Side chains at a minibinder's interface with GrpE

The target is the nucleotide exchange factor GrpE from Actinomycetota, possibly a single domain of it: MAVDKNNALEEEIKLELANSQEIKDYAEKVKTMDKGALEAELARLDDALEDAEDEMKQMIRQTGVHVYAVQIEASRDEFEREKARISEKKRLVNEAL

The starting design is an 85-residue minibinder: SPLSPEERRAQLDLFRWIAEMLFSNPDDLAAEARRNASPEARREIDRLARRFEELMRRFEAGPDAETAEQLKEVALRMFDILQAN

Predicted complex (target, then binder):
Amino acid sequence: MAVDKNNALEEEIKLELANSQEIKDYAEKVKTMDKGALEAELARLDDALEDAEDEMKQMIRQTGVHVYAVQIEASRDEFEREKARISEKKRLVNEAL
Amino acid sequence: SPLSPEERRAQLDLFRWIAEMLFSNPDDLAAEARRNASPEARREIDRLARRFEELMRRFEAGPDAETAEQLKEVALRMFDILQAN
Repeated sequence: MAVDKNNALEEEIKLELANSQEIKDYAEKVKTMDKGALEAELARLDDALEDAEDEMKQMIRQTGVHVYAVQIEASRDEFEREKARISEKKRLVNEAL
Repeated sequence: SPLSPEERRAQLDLFRWIAEMLFSNPDDLAAEARRNASPEARREIDRLARRFEELMRRFEAGPDAETAEQLKEVALRMFDILQAN
């Protein structure tokens, strides 16, 4: 079990989200949305997650074709950050519903 | 075909990260997929997890292109299940 690496990245992401002006602005925007807009926003967020997963699948398919450790780590970190941002936005939308 | 030393390191790093993301904790992608999955899909997720673990042990002991391709196939299949559910 690779607990040490997951904990370090997870803690870094938690701090980034807690201090994110993007997330703070999003929380204010969500307060102005009616129920139909909130439900549409959940669907948009699900699509965004699927897009991030598709990018990761493409990186996996292309591994072994000029893919280096630095590029893999950057892709991994960006996927984890995007997933966490989407998850926090979904939490905010669900709280407003 | 044999992997260069740079390819071996990059692929080991990738597959270790995939193992962590898919199977390492209660919030991993396998756990998420299992939450809404049919009994059939749950069995497939469990089979994929066991297969990935076996392939990963083999790959860490001796990285080679054939094992790397098999690891890729299992990981992509898991993402497909996640996206279908």

The site is mostly helical, spanning target Leu49 to Lys83 and including a loop at Thr63 and Gly64. The binder faces it with helices 1 and 4. All structures and outcomes here are computed predictions, untested by experiment. Each round makes substitutions in the incumbent, the best binder so far, and is judged against it.

Problem 1. Leucine goes in place of Glu20, which grazes target Ala2 and Asn6, and arginine in place of Phe79, which lies against target Glu53, Met56, Lys57 and Ile60. What happens?

Solution. The predicted loss is large, and the incumbent stays. No reliable pose emerges. Arginine probably suits the greasy methionine and isoleucine poorly, though both substitutions could contribute.

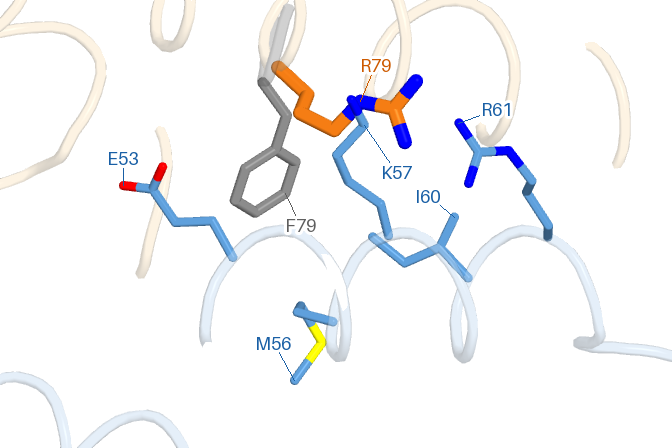
Arginine (new, orange) in place of binder Phe79 (old, gray), overlaid on the earlier pose, with target Glu53, Met56, Lys57, Ile60 and Arg61 (blue). Each close-up shows one of several predicted models, with close polar atoms joined by dashes; the text follows the consensus of the predictions, so the two can differ.

Problem 2. Consider isoleucine in place of Ala10, which touches target Ala69, and serine in place of Asn25, a loop residue without lasting target contact. How does this rank?

Solution. Both are predicted to be tolerated, with no real change, and neither is kept. Ile10 reaches target Tyr68 and Ile72, apparently trading one modest contact for another.

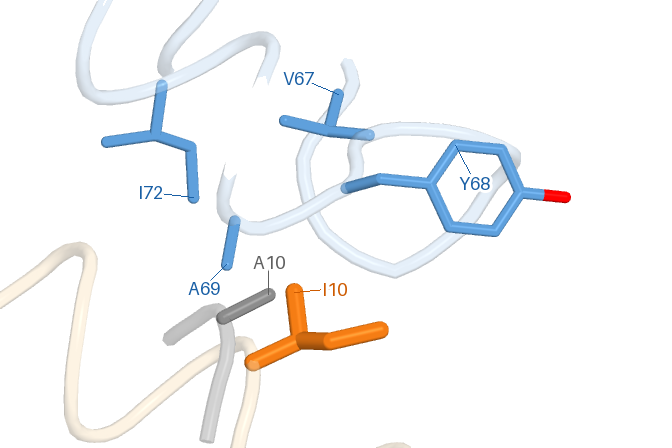
Isoleucine in place of binder Ala10, with target Val67, Tyr68, Ala69 and Ile72.

Problem 3. Arginine in place of Phe79, the ring against target Met56 and Ile60, now accompanies glutamate in place of the noncontacting Asn25. What follows?

Solution. Predicted affinity is far lower, and the pose is again uncertain. Arg79 is common to both large losses, making it the likely cause.

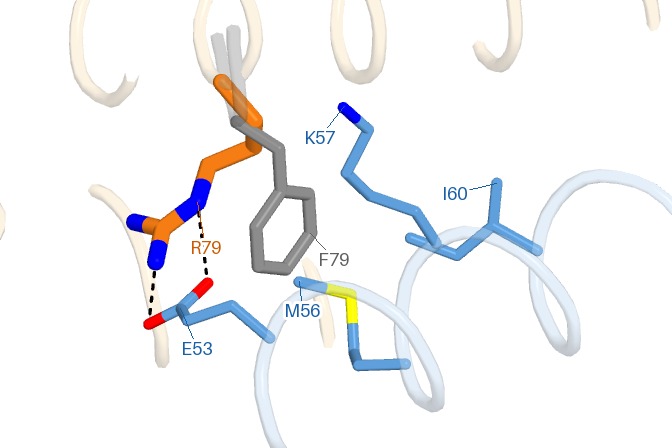
Arginine in place of binder Phe79, with target Glu53, Met56, Lys57 and Ile60.

Problem 4. Threonine goes in place of Ile18, which rests on target Ile60, and serine in place of Asp27, a loop residue without steady target contact. What is the effect?

Solution. The variant ranks lower and is dropped. Neither new residue holds a target contact. Threonine is probably too short and polar to cover target Ile60.

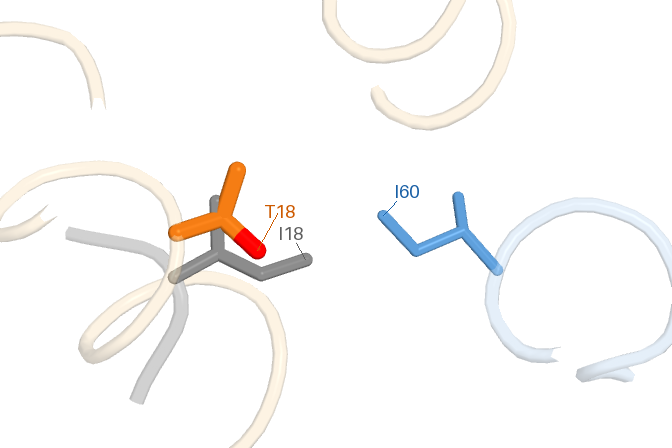
Threonine in place of binder Ile18, with target Ile60.

Problem 5. What comes of glutamate in place of the noncontacting Ser24, with arginine in place of Leu76, which nestles against target Lys57, Ile60 and Arg61?

Solution. The pair is predicted to be severely damaging and yields no dependable pose. Arg76 would put positive charge between two basic target residues, a plausible cause.

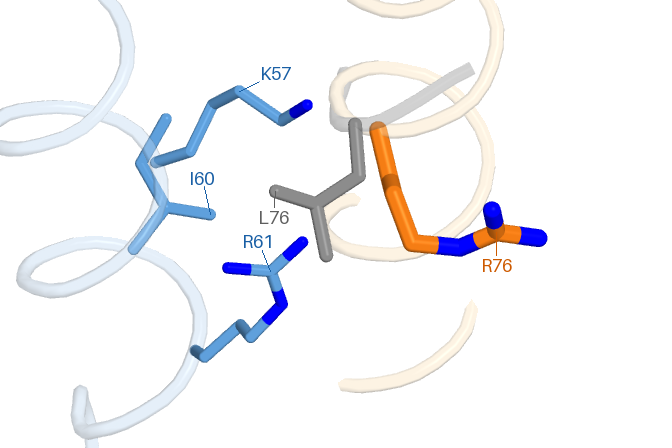
Arginine in place of binder Leu76, overlaid on the earlier pose, with target Lys57, Ile60 and Arg61.

Problem 6. Arginine goes in place of Leu29 on helix 2, which brushes target Lys83, and glutamate in place of Arg77, which makes no steady target contact. How does the design fare?

Solution. A predicted gain makes this the incumbent. Arg29 lies against target Leu49 and Glu53, forming a salt bridge with the latter, and binder Asp27 gains a bridge to target Lys83. These charge pairs may explain the gain, although the noncontacting Glu77 could also help.

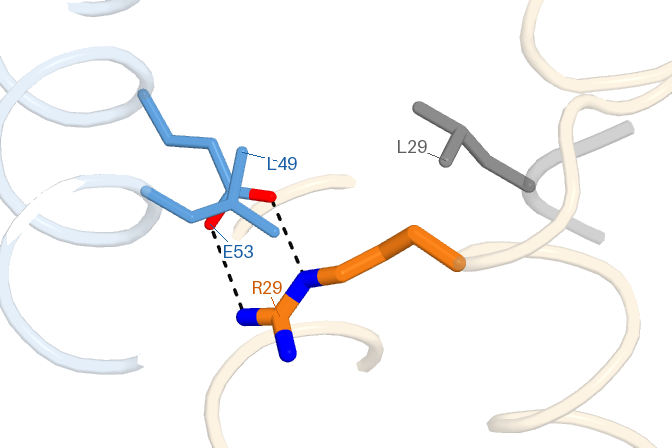
Arginine in place of binder Leu29, with the old binder overlaid on the new pose, beside target Leu49 and Glu53.

Problem 7. Take histidine in place of Leu3 and tryptophan in place of Glu7, both noncontacting positions. Add alanine in place of Lys72, which leans on target Ile60 and Arg61 and hydrogen-bonds to the backbone of target Arg61 and Thr63. What results?

Solution. Predicted affinity decreases, so the incumbent stands. Ala72 touches only target Ile60, Trp7 skims target Val67, and binder Asp27 loses its bridge. Binder Asp13 and Arg16 gain contacts near the target's N-terminus, which seemingly cannot offset the missing bonds.

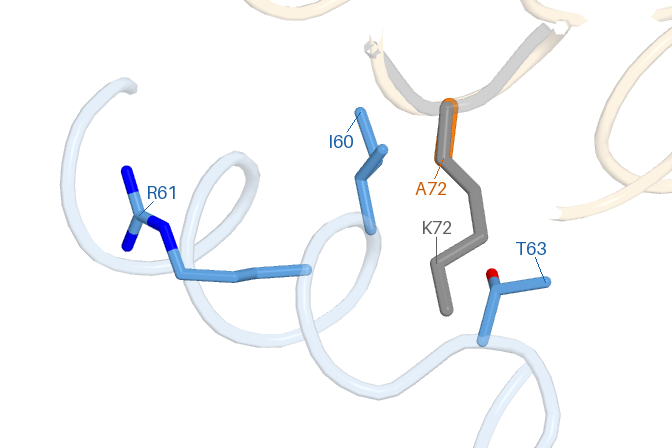
Alanine in place of binder Lys72, with target Ile60, Arg61 and Thr63.

Problem 8. Alanine goes in place of Leu14, which contacts target Met59, Thr63, Ile72 and Arg76, and isoleucine in place of Leu76, beside target Lys57, Ile60 and Arg61. Where does this rank?

Solution. It ranks far lower. Ala14 retains only target Ile72, Ile76 loses target Lys57, and binder Gln11 and Trp17 lose contacts too. Reduced bulk at one position and altered branching at the other probably loosen the fit.

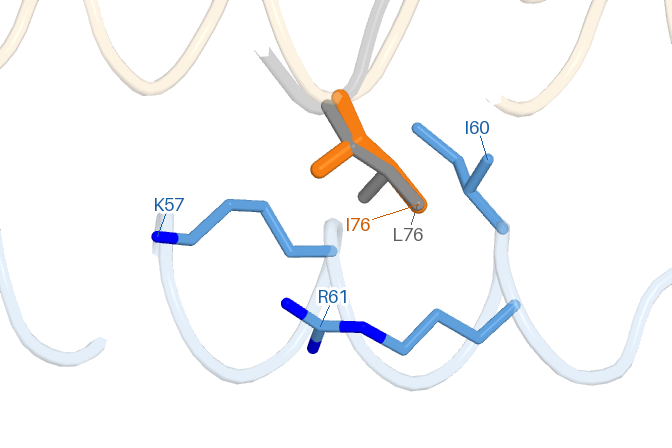
Isoleucine in place of binder Leu76, with target Lys57, Ile60 and Arg61.

Problem 9. Leucine goes in place of Asp13, which has a backbone hydrogen bond with target Arg76, arginine in place of Glu20, hydrogen-bonded to target Asn6, and threonine in place of the noncontacting Asp64. What is predicted?

Solution. Predicted affinity is essentially unchanged, and the incumbent remains. Leu13 meets target Ala69, Ile72 and Glu73, Arg20 rests on target Asn6, and the binder's N-terminal end gains contacts. Binder Gln11 and Leu14 leave target Thr63, however, so gains and losses may cancel.

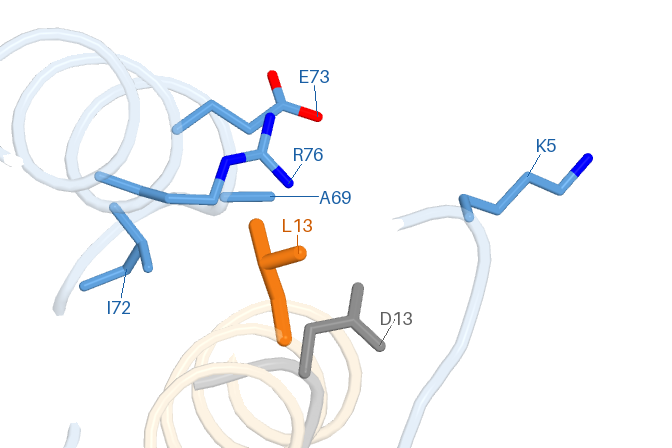
Leucine in place of binder Asp13, with target Lys5, Ala69, Ile72, Glu73 and Arg76.

Problem 10. Methionine goes in place of both Trp17 and Gln83. The tryptophan covers target Met56, Arg76 and Phe79 and hydrogen-bonds to target Glu80, while the glutamine hydrogen-bonds to target Glu53, Asp54 and Lys57. What happens?

Solution. Predicted affinity decreases steeply, with no trustworthy pose. Methionine offers neither a broad ring nor a hydrogen-bond donor, so either substitution could be responsible.

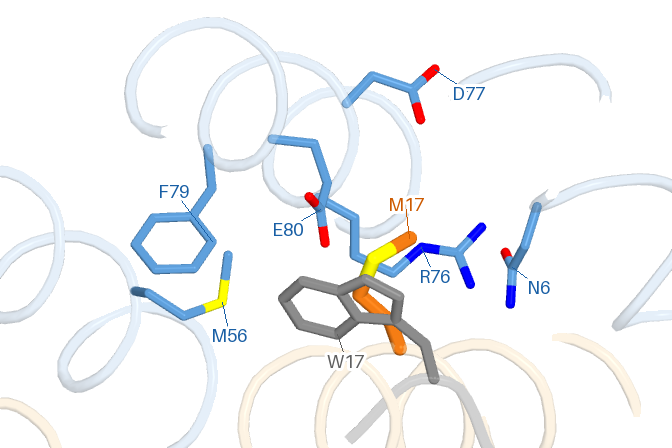
Methionine in place of binder Trp17, overlaid on the earlier pose, with target Asn6, Met56, Arg76, Asp77, Phe79 and Glu80.

Problem 11. What about methionine in place of Leu14, which sits by target Met59 and Ile72, with asparagine in place of Gln83, the partner of target Glu53, Asp54 and Lys57?

Solution. This is a large predicted loss. Met14 keeps most of its neighbors and adds target Ile60, but Asn83 only grazes target Glu53 and Lys57. Binder Asp27, Lys72 and Phe79 also lose contacts. Asparagine, one carbon shorter, probably cannot reach glutamine's partners.

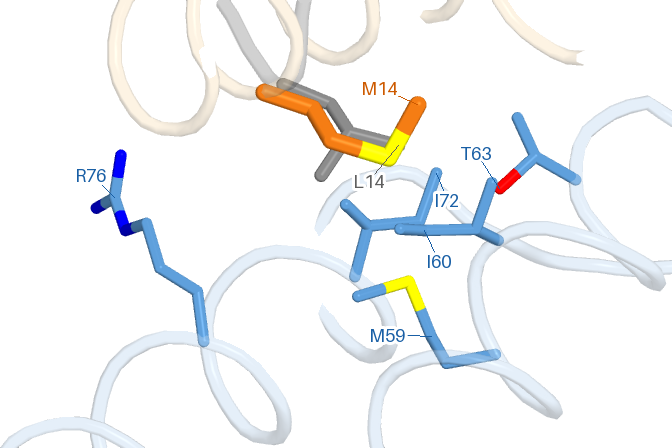
Methionine in place of binder Leu14, with target Met59, Ile60, Thr63, Ile72 and Arg76.

Problem 12. Arginine goes in place of Glu69, which skims target Thr63, lysine in place of Leu76, beside target Lys57, Ile60 and Arg61, and phenylalanine in place of Asp80, salt-bridged to target Lys57. How does this compare?

Solution. It ranks far below the incumbent, and its placement is uncertain. Adding positive charge and removing negative charge near these basic target residues likely creates repulsion.

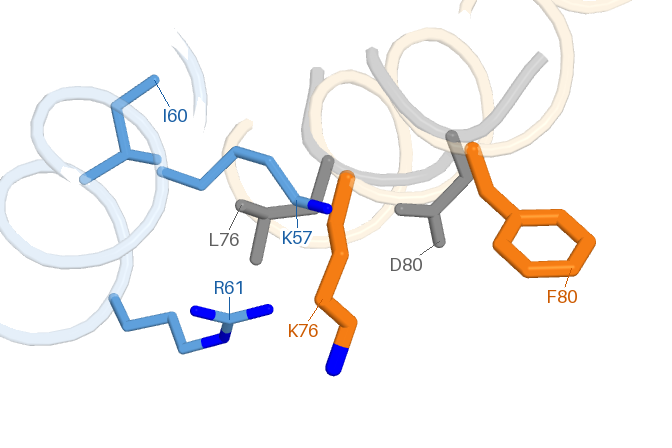
Lysine in place of binder Leu76 and phenylalanine in place of Asp80, overlaid on the earlier pose, with target Lys57, Ile60 and Arg61.

Problem 13. Proline goes in place of Asp27, bridged to target Lys83, tyrosine in place of Lys72, bonded to the target backbone, and isoleucine in place of Leu76, against target Ile60. What follows?

Solution. The combination is predicted to be highly damaging, leaving no credible pose. Proline cannot form the salt bridge, tyrosine lacks lysine's amino group, and isoleucine may fit poorly. Their shares cannot be separated.

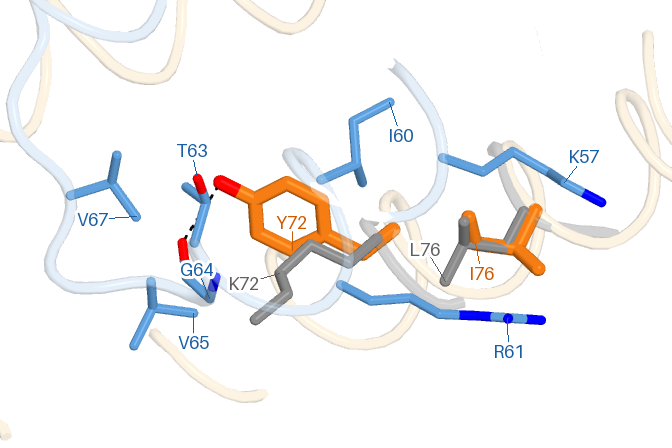
Tyrosine in place of binder Lys72 and isoleucine in place of Leu76, with target Lys57, Ile60, Arg61, Thr63, Gly64, Val65 and Val67.

Problem 14. Consider leucine in place of Glu6, which brushes target Ala69, alanine in place of the noncontacting Glu7, and lysine in place of Asp27, bridged to target Lys83. What is the outcome?

Solution. Predicted affinity is lower, and the incumbent holds. Leu6 and Ala7 make no steady target contact, while Lys27 pairs with target Glu10, perhaps a poorer arrangement than the original bridge.

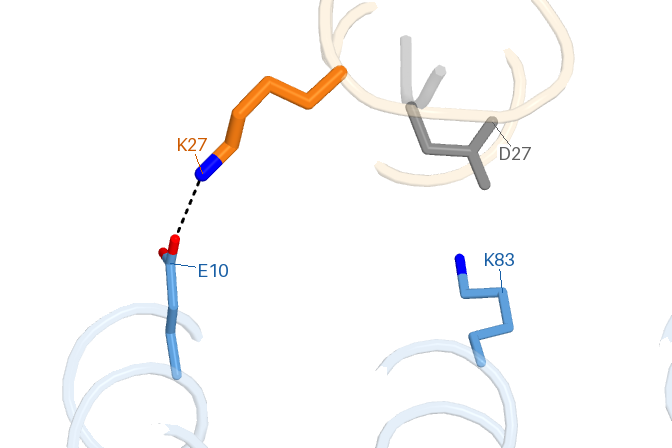
Lysine in place of binder Asp27, with target Glu10 and Lys83.

Problem 15. Leucine goes in place of Ile18, on target Ile60, with glutamate in place of Ala31 and valine in place of Ala68, both noncontacting. How does this fare?

Solution. Predicted affinity increases, and all three enter the incumbent. Leu18 still rests on target Ile60, Val68 grazes target Thr63, and Glu31 has no steady target contact. Binder Arg29 loses its packing against target Glu53 but keeps the salt bridge. These contacts do not explain the gain.

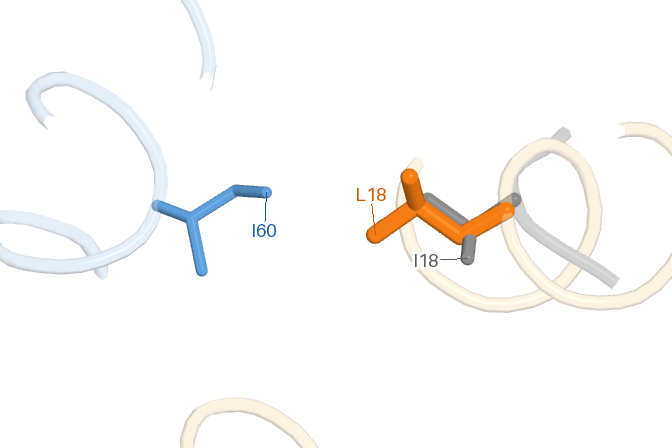
Leucine in place of binder Ile18, with target Ile60.

Problem 16. Histidine goes in place of Gln11, against target Thr63, and leucine in place of Gln83, hydrogen-bonded to target Glu53, Asp54 and Lys57. What results?

Solution. The predicted loss is large. His11 keeps its contact and adds a hydrogen bond to the backbone of target Gly64, but Leu83 merely brushes target Glu53. Losing glutamine's hydrogen bonds is the likelier cause, consistent with the other substitutions at this position.

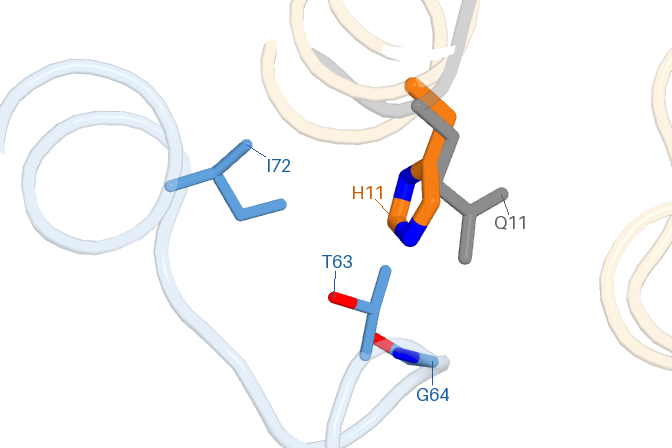
Histidine in place of binder Gln11, with target Thr63, Gly64 and Ile72.

The best design comes from round 15 and carries Leu18, Arg29, Glu31, Val68 and Glu77. It ranks far higher than the start, with a confidently predicted interface: SPLSPEERRAQLDLFRWLAEMLFSNPDDRAEEARRNASPEARREIDRLARRFEELMRRFEAGPDAETVEQLKEVALEMFDILQAN

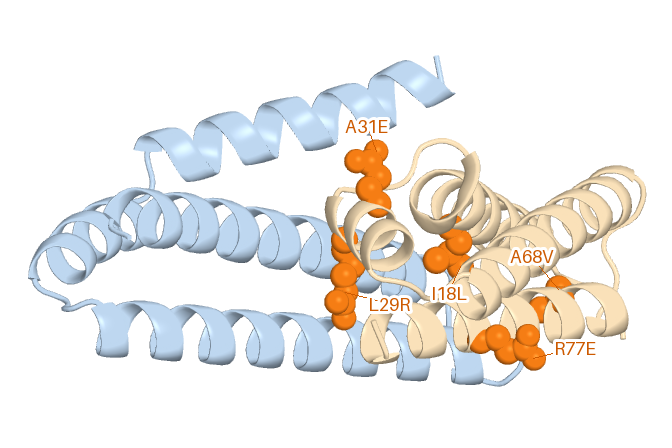
The final complex, with the target pale blue, the binder pale orange and side chains that differ from the start as orange spheres.

The predictions favor a hydrophobic center over target Met56, Met59, Ile60, Ile72 and Phe79, supplied by binder Leu14, Trp17, Leu18, Met21, Leu76 and Phe79. Around it they favor polar side chains of suitable length and charge: binder Lys72 for the backbone of target Arg61 and Thr63, Gln83 for target Glu53, Asp54 and Lys57, and binder Asp27, Arg29 and Asp80 for target Lys83, Glu53 and Lys57, respectively.

Since substitutions always came in groups, individual assignments remain inferences. The predictions argue against positive charge at binder positions 76 and 79, isoleucine at 76, small side chains at 14 and 18, and shortening Gln83 or making it nonpolar.